The target was a DUF2187 domain-containing protein from Bacillales, and the sequence used here may be just one domain of it.

Target sequence: MLVKAKDFKAGMIIELEMMASYHASKNKVTKVVEIEEDVFYSEGDKEVMVDFIDYETKKGGVIILNPLQDYILVNG

The binder was an antibody Fv, with residues numbered sequentially along each chain rather than by an antibody scheme.

Starting design: VH: QVQLKQSGPGLVAPSQSLSITCTVSGFSLTELTVSWVRQPPGKGLEWLGVIGTDGIKYYNSALKSRLTISKDNSKSQVFLKMNSLQSEDTARYYCASAEKGKTPLAYWGQGTSVTVSA VL: DVLMTQSPLSLPVSLGDQASISCRSSQSLVDSDGDTYLEWYLQKPGQSPKLLIYKASNRASGVPNRFSGSGSGTDFTLKISRVEAEDLGVYYCFQDFSFNLTFGGGTKLEIK

Predicted structure:
């Protein structure tokens, strides 16, 4: 099931394609994350701020996404 | 040879915004990740955020509400903007880049000294 | 955040001595790919930081072989086999494994 970044809600489990690290910047990995906060989106915004918790490490992070981009919702 | 040159103001009034430009030469921004790092006087290094080769950004969560990182690939420029500056934001601000598929922060700008004074 | 703790804070040496600098992380930096995402940087007085070591033990291009990194999991060491004047400055470890990305507090290498 797909969900747009603008529609992310706290507790959703999402597959994100993220950079592995700086020295592997060309290589991306699929990470499973939990959305920590409902995404705040106003019509016309070009970016949304997404607070996430890495499902594996349990550490939080902040990623900036295109609100109209689709992502795989794992728990929906 | 990759070079990062920084520009931007050195003195900022409290509650104002900081804008710094990092101009990259010798390599395409589509092949580099660029991080911003700051260093308060006499203190250590603090990571602020990163913009990837694809334009996806990651921000330090403590600064997320005040921070904007962006780039213009055609101009080889990466931008840092921080709003609502206070005295604790006084620091030397660096851009640093990692080459795709290579070593991490291998290339550093000269730094921009920013002083926030009342 | 992953806490990065360096020791000692200051390391006085004589030229030609061996130096050893410790970094400890509050969690493992080993990824599922088997690589360890720990880096060492040197900042000489008045200069920008310079990458020395990445993935715990790999020397960056142009770094002399008197620098070596080692360690696993959470405990890391940077060794300098014979300290030269150009090696003086502040050494930082850095983890790029987990957001937020974090530096250690630094170790100042200085002349006795």
């Amino acid at each position: 099931m797909l969900v747009k970044a603008k529609d992310f809600k706290a507790g959703m489990i999402i597959e994100l394609e993220m950079m592995a690290s700086y020295h592997a910047s060309k290589n991306k990995v699929t990470k499973v994350v939990e959305i920590e906060e409902d995404v705040f989106y106003s019509e016309g915004d070009k970016e949304v701020m997404v607070d996430f918790i890495d499902y594996e490490t349990k550490k939080g992070g902040v990623i900036i996404l295109n609100p109209l981009q689709d992502y795989i919702l794992v728990n929906g | 040879q990759v070079q990062l040159k920084q520009s931007g103001p050195g003195l900022v009034a409290p509650s104002q915004s900081l804008s710094i430009t990092c101009t990259v030469s010798g390599f395409s921004l589509t092949e580099l990740t660029v991080s911003w790092v700051r260093q308060p006087p006499g203190k250590g290094l603090e990571w602020l955020g990163v913009i990837g080769t694809d334009g996806i950004k990651y921000y330090n969560s403590a600064l997320k509400s005040r921070l904007t990182i962006s780039k213009d690939n055609s101009k080889s420029q990466v931008f840092l903007k921080m709003n609502s500056l206070q005295s604790e934001d006084t620091a030397r601000y660096y851009c640093a880049s990692a080459e795709k598929g290579k070593t991490p922060l291998a290339y550093w700008g000269q730094g921009t000294s920013v002083t926030v004074s009342a | 955040d992953v806490l990065m703790t360096q020791s000692p804070l200051s390391l006085p040496v004589s030229l030609g001595d061996q130096a050893s600098i410790s970094c400890r992380s509050s969690q493992s930096l080993v990824d599922s790919d088997g690589d360890t995402y720990l880096e060492w940087y040197l900042q000489k007085p008045g200069q920008s930081p310079k990458l020395l070591i990445y993935k715990a033990s790999n020397r960056a291009s142009g770094v002399p072989n008197r620098f070596s990194g080692s360690g696993s999991g959470t405990d890391f060491t940077l060794k300098i086999s014979r300290v030269e004047a150009e090696d003086l400055g502040v050494y930082y470890c850095f983890q790029d494994f987990s957001f937020n990305l974090t530096f250690g507090g630094g170790t100042k290498l200085e002349i006795k």

The site on the target combined strands and loops. The strands supplied hydrophobic side chains, including M18, M19, M49, V62, I63 and I64, along with charged ones such as K28, D51 and K59, while a loop presented Y22 and H23. In the starting design, heavy-chain CDR-H2 lay along the strands, and both antibody chains met the loop.

All structures and binding changes described here came from a computational model judging predicted interfaces, and none was measured. Each variant was built on the best design so far, called the current lead, and compared with it.

## Variant 1: positions in CDR-H2 and CDR-L3

Heavy-chain Y58W with light-chain F97Y/L101P was a probable impairment to binding. Heavy-chain Y58 had rested against target M18, M19 and I63 and hydrogen-bonded to the M19 backbone. Tryptophan reached target F52 but lost both interactions with M19. On the light chain, Y97 only grazed the target where F97 had lain against T57, and P101 gave up the leucine's contact with target Y22. Any of these losses could have contributed, and the starting design remained the lead.

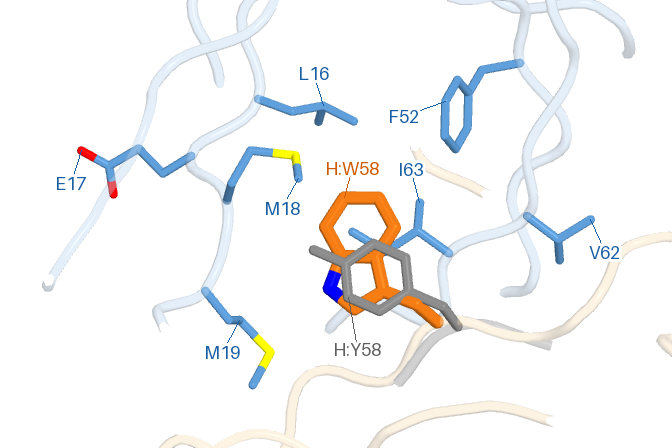
Heavy-chain Y58W near target M18, M19, F52 and I63, with the old side chain in gray, the new one in orange and target residues in blue. The close-ups each come from a single predicted structure, whose polar contacts are dashed; the discussion ignores those that don't recur across predictions.

## Variant 2: heavy-chain position 104

Given heavy-chain P104E, the model expected diminished binding. This CDR-H3 proline had only brushed target H23, and glutamate found no lasting partner. Heavy-chain V50 also lost contact with target Y22. Because proline restricts the backbone, its value may have lain partly in shaping the loop.

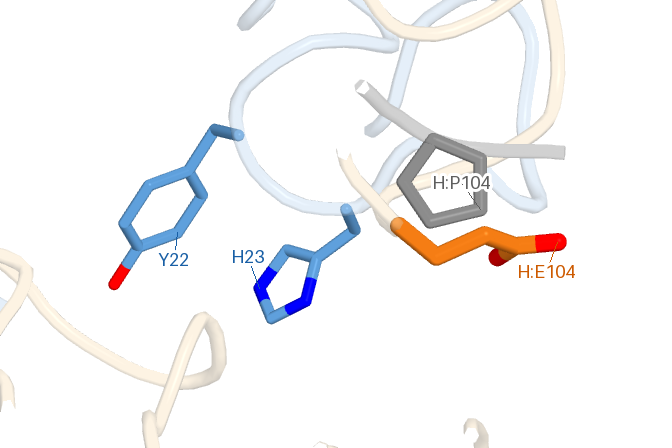
Heavy-chain P104E beside target Y22 and H23.

## Variant 3: heavy-chain position 33

It seemed that heavy-chain T33K left predicted affinity far lower. The CDR-H1 threonine had sat at the edge of contact with target M19 and Y22. With lysine, the model could not place the antibody reliably, so there were no new contacts to interpret. A long, charged side chain may have been hard to fit so near these residues.

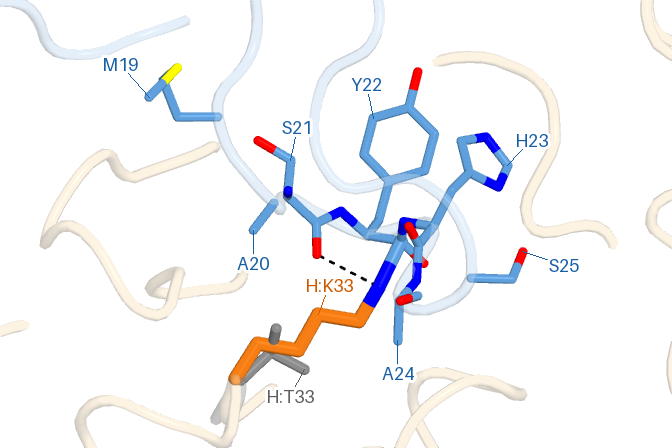
Heavy-chain T33K with the target stretch from M19 to S25.

## Variant 4: heavy-chain position 59

Heavy-chain Y59N was a probable large impairment. This CDR-H2 tyrosine had covered target M49, V62 and I64 while its backbone hydrogen-bonded to that of V62. The variant yielded no trustworthy binding arrangement. Asparagine could in principle make the same backbone bond, so the likelier problem was the loss of a broad ring over a hydrophobic patch.

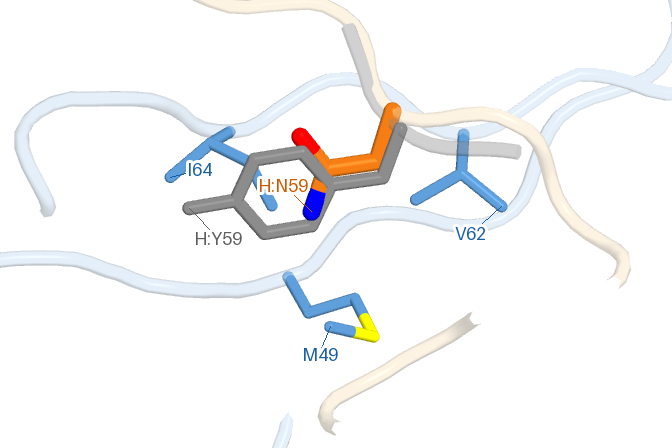
Heavy-chain Y59N with target M49, V62 and I64.

## Variant 5: heavy-chain position 100

With heavy-chain K100G, the model expected essentially unaltered binding. The CDR-H3 lysine had just grazed target K26, and glycine made similarly faint contact with target A24, S25 and K26. The side chain apparently contributed little. The contact between heavy-chain V50 and target Y22 vanished here too, so losing it did not always carry a penalty. The change was not kept.

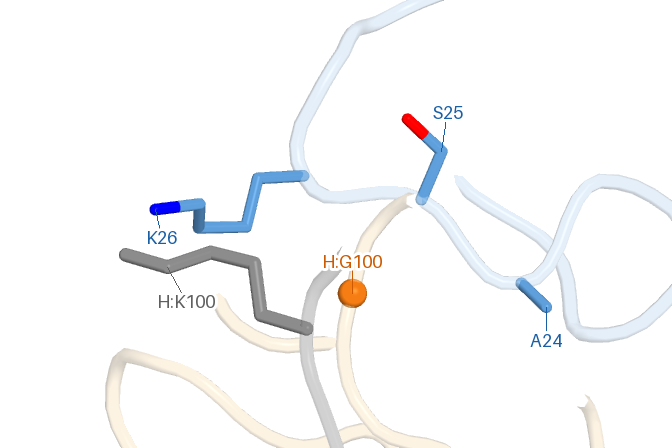
Heavy-chain K100G near target A24, S25 and K26.

## Variant 6: heavy-chain position 35

Heavy-chain S35R appeared to leave predicted affinity lower. The CDR-H1 serine had hydrogen-bonded to target Y22, and arginine bonded to that residue's backbone instead. Meanwhile, light-chain F99 lost target M18 and light-chain L101 lost target Y22. The much larger side chain may have crowded the space around Y22, preserving a polar link at the expense of hydrophobic contact.

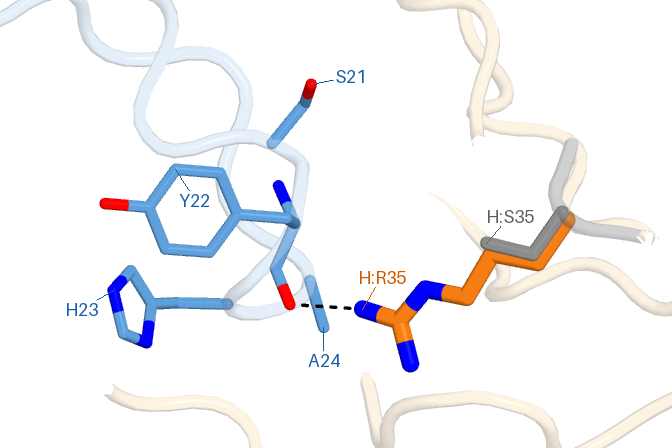
Heavy-chain S35R with target S21, Y22, H23 and A24.

## Variant 7: heavy-chain position 58

Heavy-chain Y58W on its own was a probable impairment. Tryptophan retained target M18 and I63 and added S21 and F52, while light-chain F99 picked up target D54. As in variant 1, however, both the side-chain contact with target M19 and the hydrogen bond to its backbone disappeared. The larger ring apparently could not make up for the tyrosine's particular fit, in which a hydroxyl accompanies the aromatic surface.

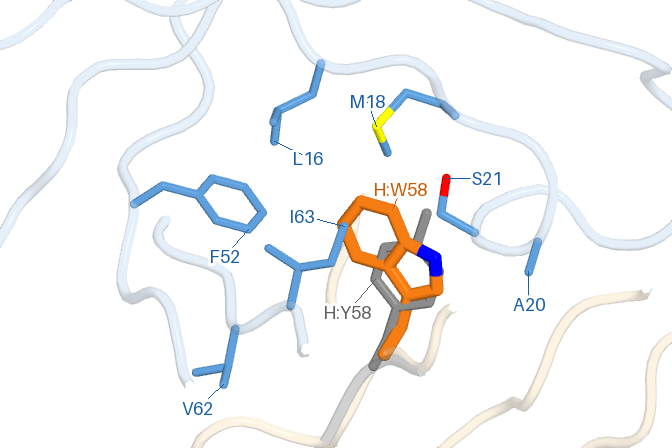
Heavy-chain Y58W among target M18, S21, F52 and I63.

## Variant 8: heavy-chain position 35

Given heavy-chain S35A, the model expected binding to stay about the same. Alanine gave up the hydrogen bond to target Y22 and only skimmed target H23, and heavy-chain V50 again lost Y22. Read alongside S35R, this suggested that small size mattered more here than hydrogen bonding. The lead kept its serine.

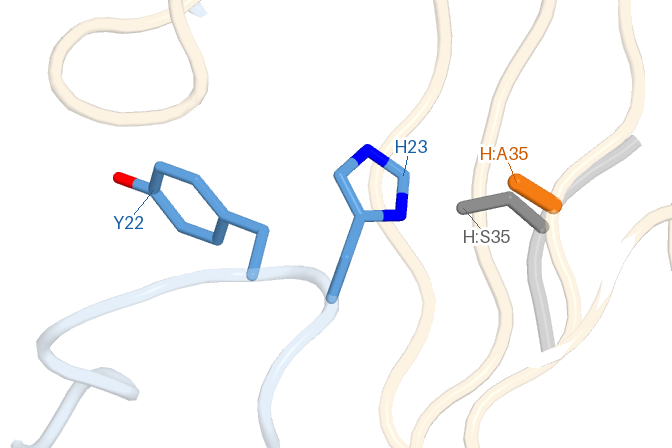
Heavy-chain S35A beside target Y22 and H23.

## Variant 9: positions in CDR-H1 and CDR-H2

Heavy-chain T33V/G52L/Y59R seemed to leave predicted affinity much lower. T33 and G52 had both lightly touched target M19, and Y59 had covered the patch formed by target M49, V62 and I64. The model could not settle on a dependable complex. Removing the tyrosine ring was a plausible cause, given variant 4, but leucine also added bulk where glycine had none, and the three effects could not be separated.

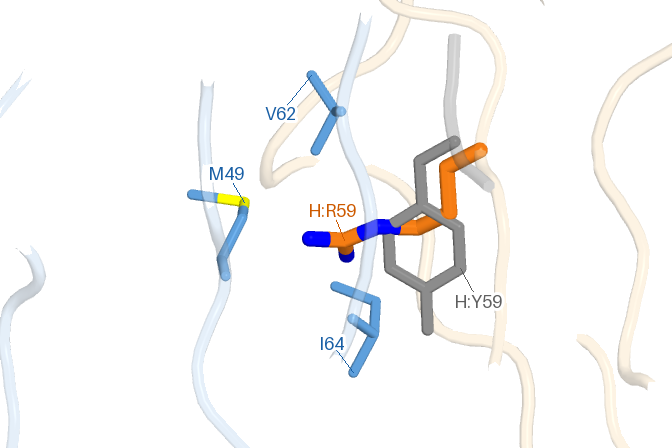
Heavy-chain Y59R with target M49, V62 and I64.

## Variant 10: heavy-chain position 104

Heavy-chain P104K was a probable impairment. Like glutamate before it, lysine lost the proline's faint contact with target H23 and made no stable replacement. Neighbouring heavy-chain T103 moved against H23, while light-chain F99 lost target M18. Since opposite charges both fared worse, the loss of the compact, rigid proline was a better explanation than the sign of the charge.

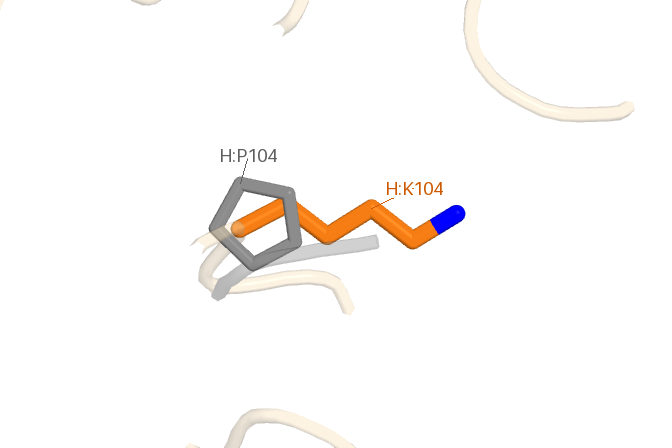
Heavy-chain P104K, with the old binder laid onto the new pose and no target residue close enough to be drawn.

## Variant 11: light-chain position 96

For light-chain D96E, the model expected about the same binding. Aspartate and glutamate at this CDR-L3 position both rested against target Y22, although heavy-chain V50 lost its contact with that tyrosine. Lengthening the acidic side chain seemed tolerated but offered no new interaction, and it was not carried forward.

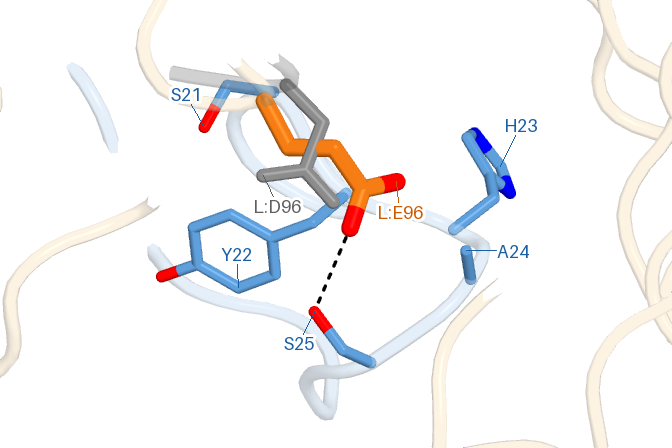
Light-chain D96E with the target stretch from S21 to S25.

## Variant 12: positions in CDR-H3 and CDR-L3

Heavy-chain G101D with light-chain F97W/N100R appeared to leave predicted affinity far higher. Heavy-chain G101 had only grazed target S25, whereas D101 formed a backbone-to-backbone hydrogen bond with target H23. Light-chain F97 had touched target T57, but W97 lay against target K59 and hydrogen-bonded to it through its own backbone. Tryptophan offers a broad face for the nonpolar stem of a lysine. Light-chain R100, like the asparagine, only brushed target G60.

The antibody also shifted on the target. Heavy-chain T33 now pressed against target M19 and Y22 and bonded to the Y22 backbone, while heavy-chain Y59 lost target M49. The gain may have reflected this broader reseating, and no single change could be credited. All three were carried into the new lead.

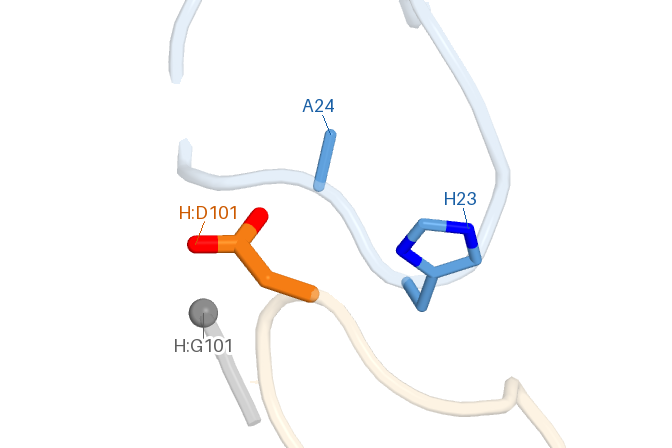
Heavy-chain G101D near target H23 and A24, with the old binder laid onto the new pose.

## Variant 13: heavy-chain position 56

Heavy-chain I56Q was a probable improvement. The CDR-H2 isoleucine had lain against target I63. Glutamine preserved that contact and added a hydrogen bond to the backbone of target I64. Its nonpolar stem and amide tip probably suited a spot where a hydrophobic side chain lay beside accessible backbone. This variant became the current lead.

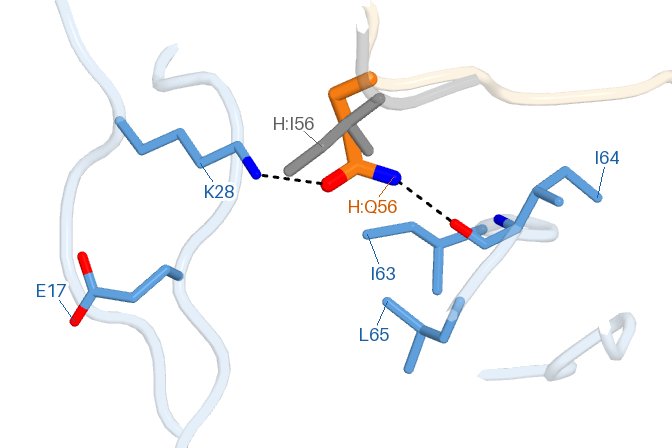
Heavy-chain I56Q with target E17, K28, I63 and I64.

## Variant 14: heavy-chain position 104

Given heavy-chain P104E in the new background, the model expected diminished binding. By now the proline sat against both target Y22 and H23, and glutamate held on to neither. Heavy-chain T33 also lost its interactions with target M19 and Y22. New hydrogen bonds from heavy-chain D101 to target S25, and contact between heavy-chain D54 and target M19, apparently did not compensate. The proline stayed.

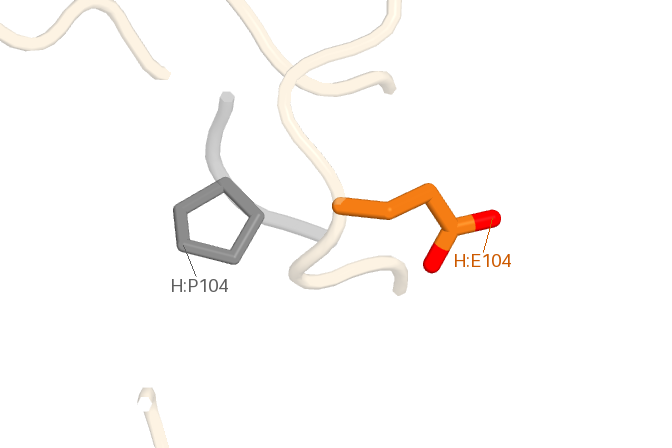
Heavy-chain P104E, with the old binder laid onto the new pose and no target residue near enough to appear.

## Variant 15: light-chain position 98

It seemed that light-chain S98D left predicted affinity higher. Both serine and aspartate at this CDR-L3 position hydrogen-bonded to the backbone of target G60, and neighbouring light-chain F99 now rested against G60 as well. A carboxylate may have been a better acceptor for the backbone, or may have benefited from nearby target K59, although no new salt bridge appeared. The change joined the current lead.

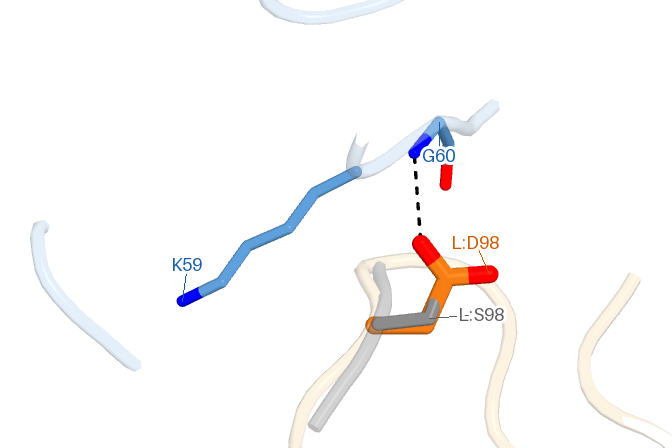
Light-chain S98D beside target K59 and G60.

## Variant 16: heavy-chain position 101

Heavy-chain D101E was probably a wash for binding. The aspartate's backbone had hydrogen-bonded to that of target H23, while glutamate only skimmed target H23 and A24. The contacts did not explain why this cost so little, but the result cautioned against crediting that bond with the gain in variant 12. The lead retained aspartate.

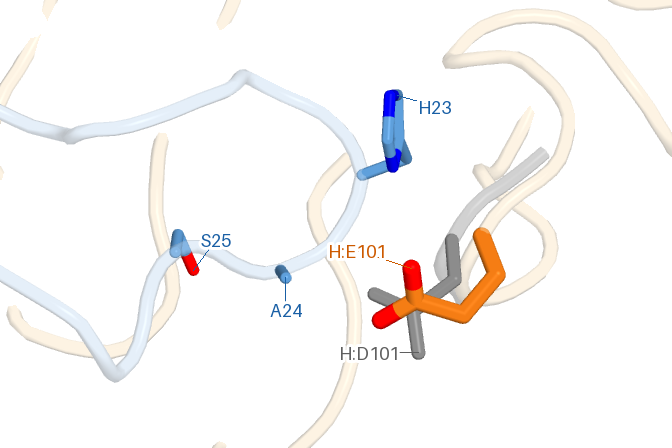
Heavy-chain D101E near target H23, A24 and S25.

## Variant 17: positions in CDR-L1 and CDR-L3

Given light-chain D31G/Y37W/L101I, the model expected greatly diminished binding. Glycine removed the salt bridge from light-chain D31 to target K59, and I101 lost the leucine's contact with target Y22. W37 stayed against target H23, as tyrosine had. Light-chain D98 gained contact with target K59, but light-chain F99 and R100 lost their backbone bonds to target G60, and heavy-chain A98 lost target H23. The damage seemed to spread along CDR-L3, though it could not be assigned to one change.

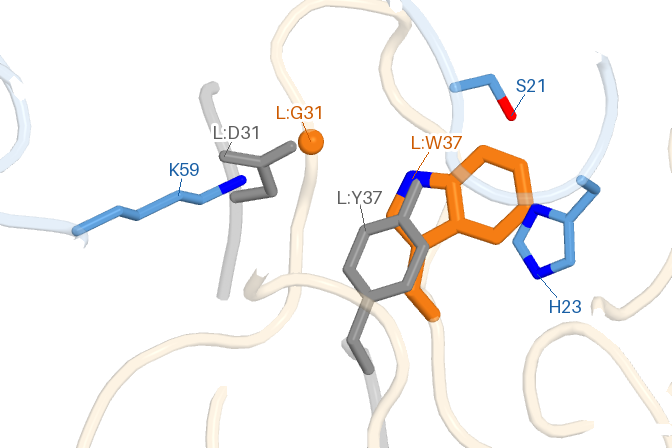
Light-chain D31G/Y37W with target S21, H23 and K59.

## Variant 18: heavy-chain position 58

Heavy-chain Y58P appeared to leave predicted affinity far lower. In the current lead, the tyrosine nestled among target M18, M19, Y22, F52 and I63 and bonded to the M19 backbone. Proline kept only Y22 and I63, and the antibody shifted. Heavy-chain T33 and Q56 lost their bonds to the backbones of target Y22 and M19, respectively, and heavy-chain K64 lost a salt bridge to target E37. New salt bridges from light-chain D31 and D33 to target K26 did not offset this. As with tryptophan, losing the hold on M19 probably mattered, and proline may also have distorted CDR-H2.

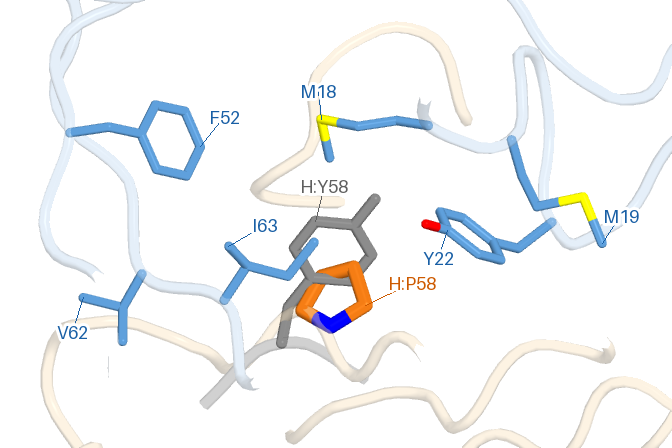
Heavy-chain Y58P among target M18, M19, Y22, F52 and I63.

## The final design

The best design overall was variant 15, which carried heavy-chain I56Q/G101D and light-chain F97W/S98D/N100R. Its interface was modelled confidently, and it was predicted to bind far better than the starting design.

Final design: VH: QVQLKQSGPGLVAPSQSLSITCTVSGFSLTELTVSWVRQPPGKGLEWLGVIGTDGQKYYNSALKSRLTISKDNSKSQVFLKMNSLQSEDTARYYCASAEKDKTPLAYWGQGTSVTVSA VL: DVLMTQSPLSLPVSLGDQASISCRSSQSLVDSDGDTYLEWYLQKPGQSPKLLIYKASNRASGVPNRFSGSGSGTDFTLKISRVEAEDLGVYYCFQDWDFRLTFGGGTKLEIK

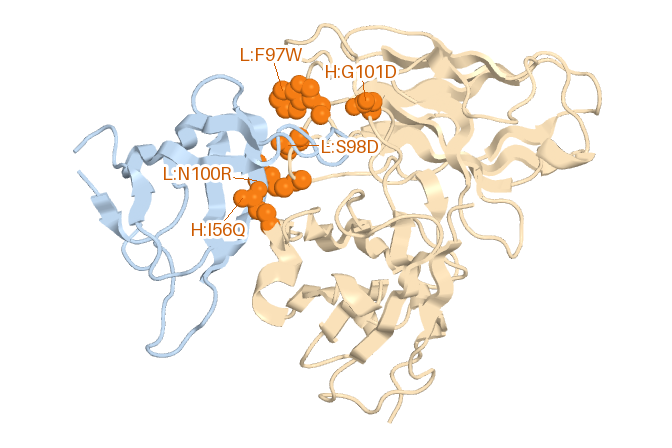
The whole final complex, with the target in pale blue, the binder in pale orange and side chains that differ from the start as orange spheres.

## What the target wanted from a binder

Along the target's strands, the predictions favored tyrosines at heavy-chain 58 and 59. Y58 combined hydrophobic contact with a bond to the target M19 backbone, while Y59 covered target I64 and paired with the V62 backbone. Glutamine was preferred to isoleucine at heavy-chain 56, apparently because it could touch target I63 and also reach backbone, which in the final model belonged to target E17 and M19. Around these, heavy-chain D54 formed a salt bridge with target K28, heavy-chain K57 with target E47, and heavy-chain K64 with target E37 and D51, though none was tested by substitution.

Around target Y22 and H23, the predictions favored compact heavy-chain residues: threonine at 33, serine or alanine at 35, and proline at 104. Near target K59 and G60, they favored aspartate at light-chain 98. Light-chain W97 and R100 and heavy-chain D101 were supported only as a group. Light-chain D31, F99 and L101 also contributed contacts, but their individual worth was not isolated.

The predictions argued against long, charged side chains at heavy-chain 33, 35 and 104, and against each replacement tried for heavy-chain Y58 and Y59. Extra contacts did not reliably help, and the predicted gains came in variants that kept the hold on target M19 and Y22 while engaging more of the target's backbone.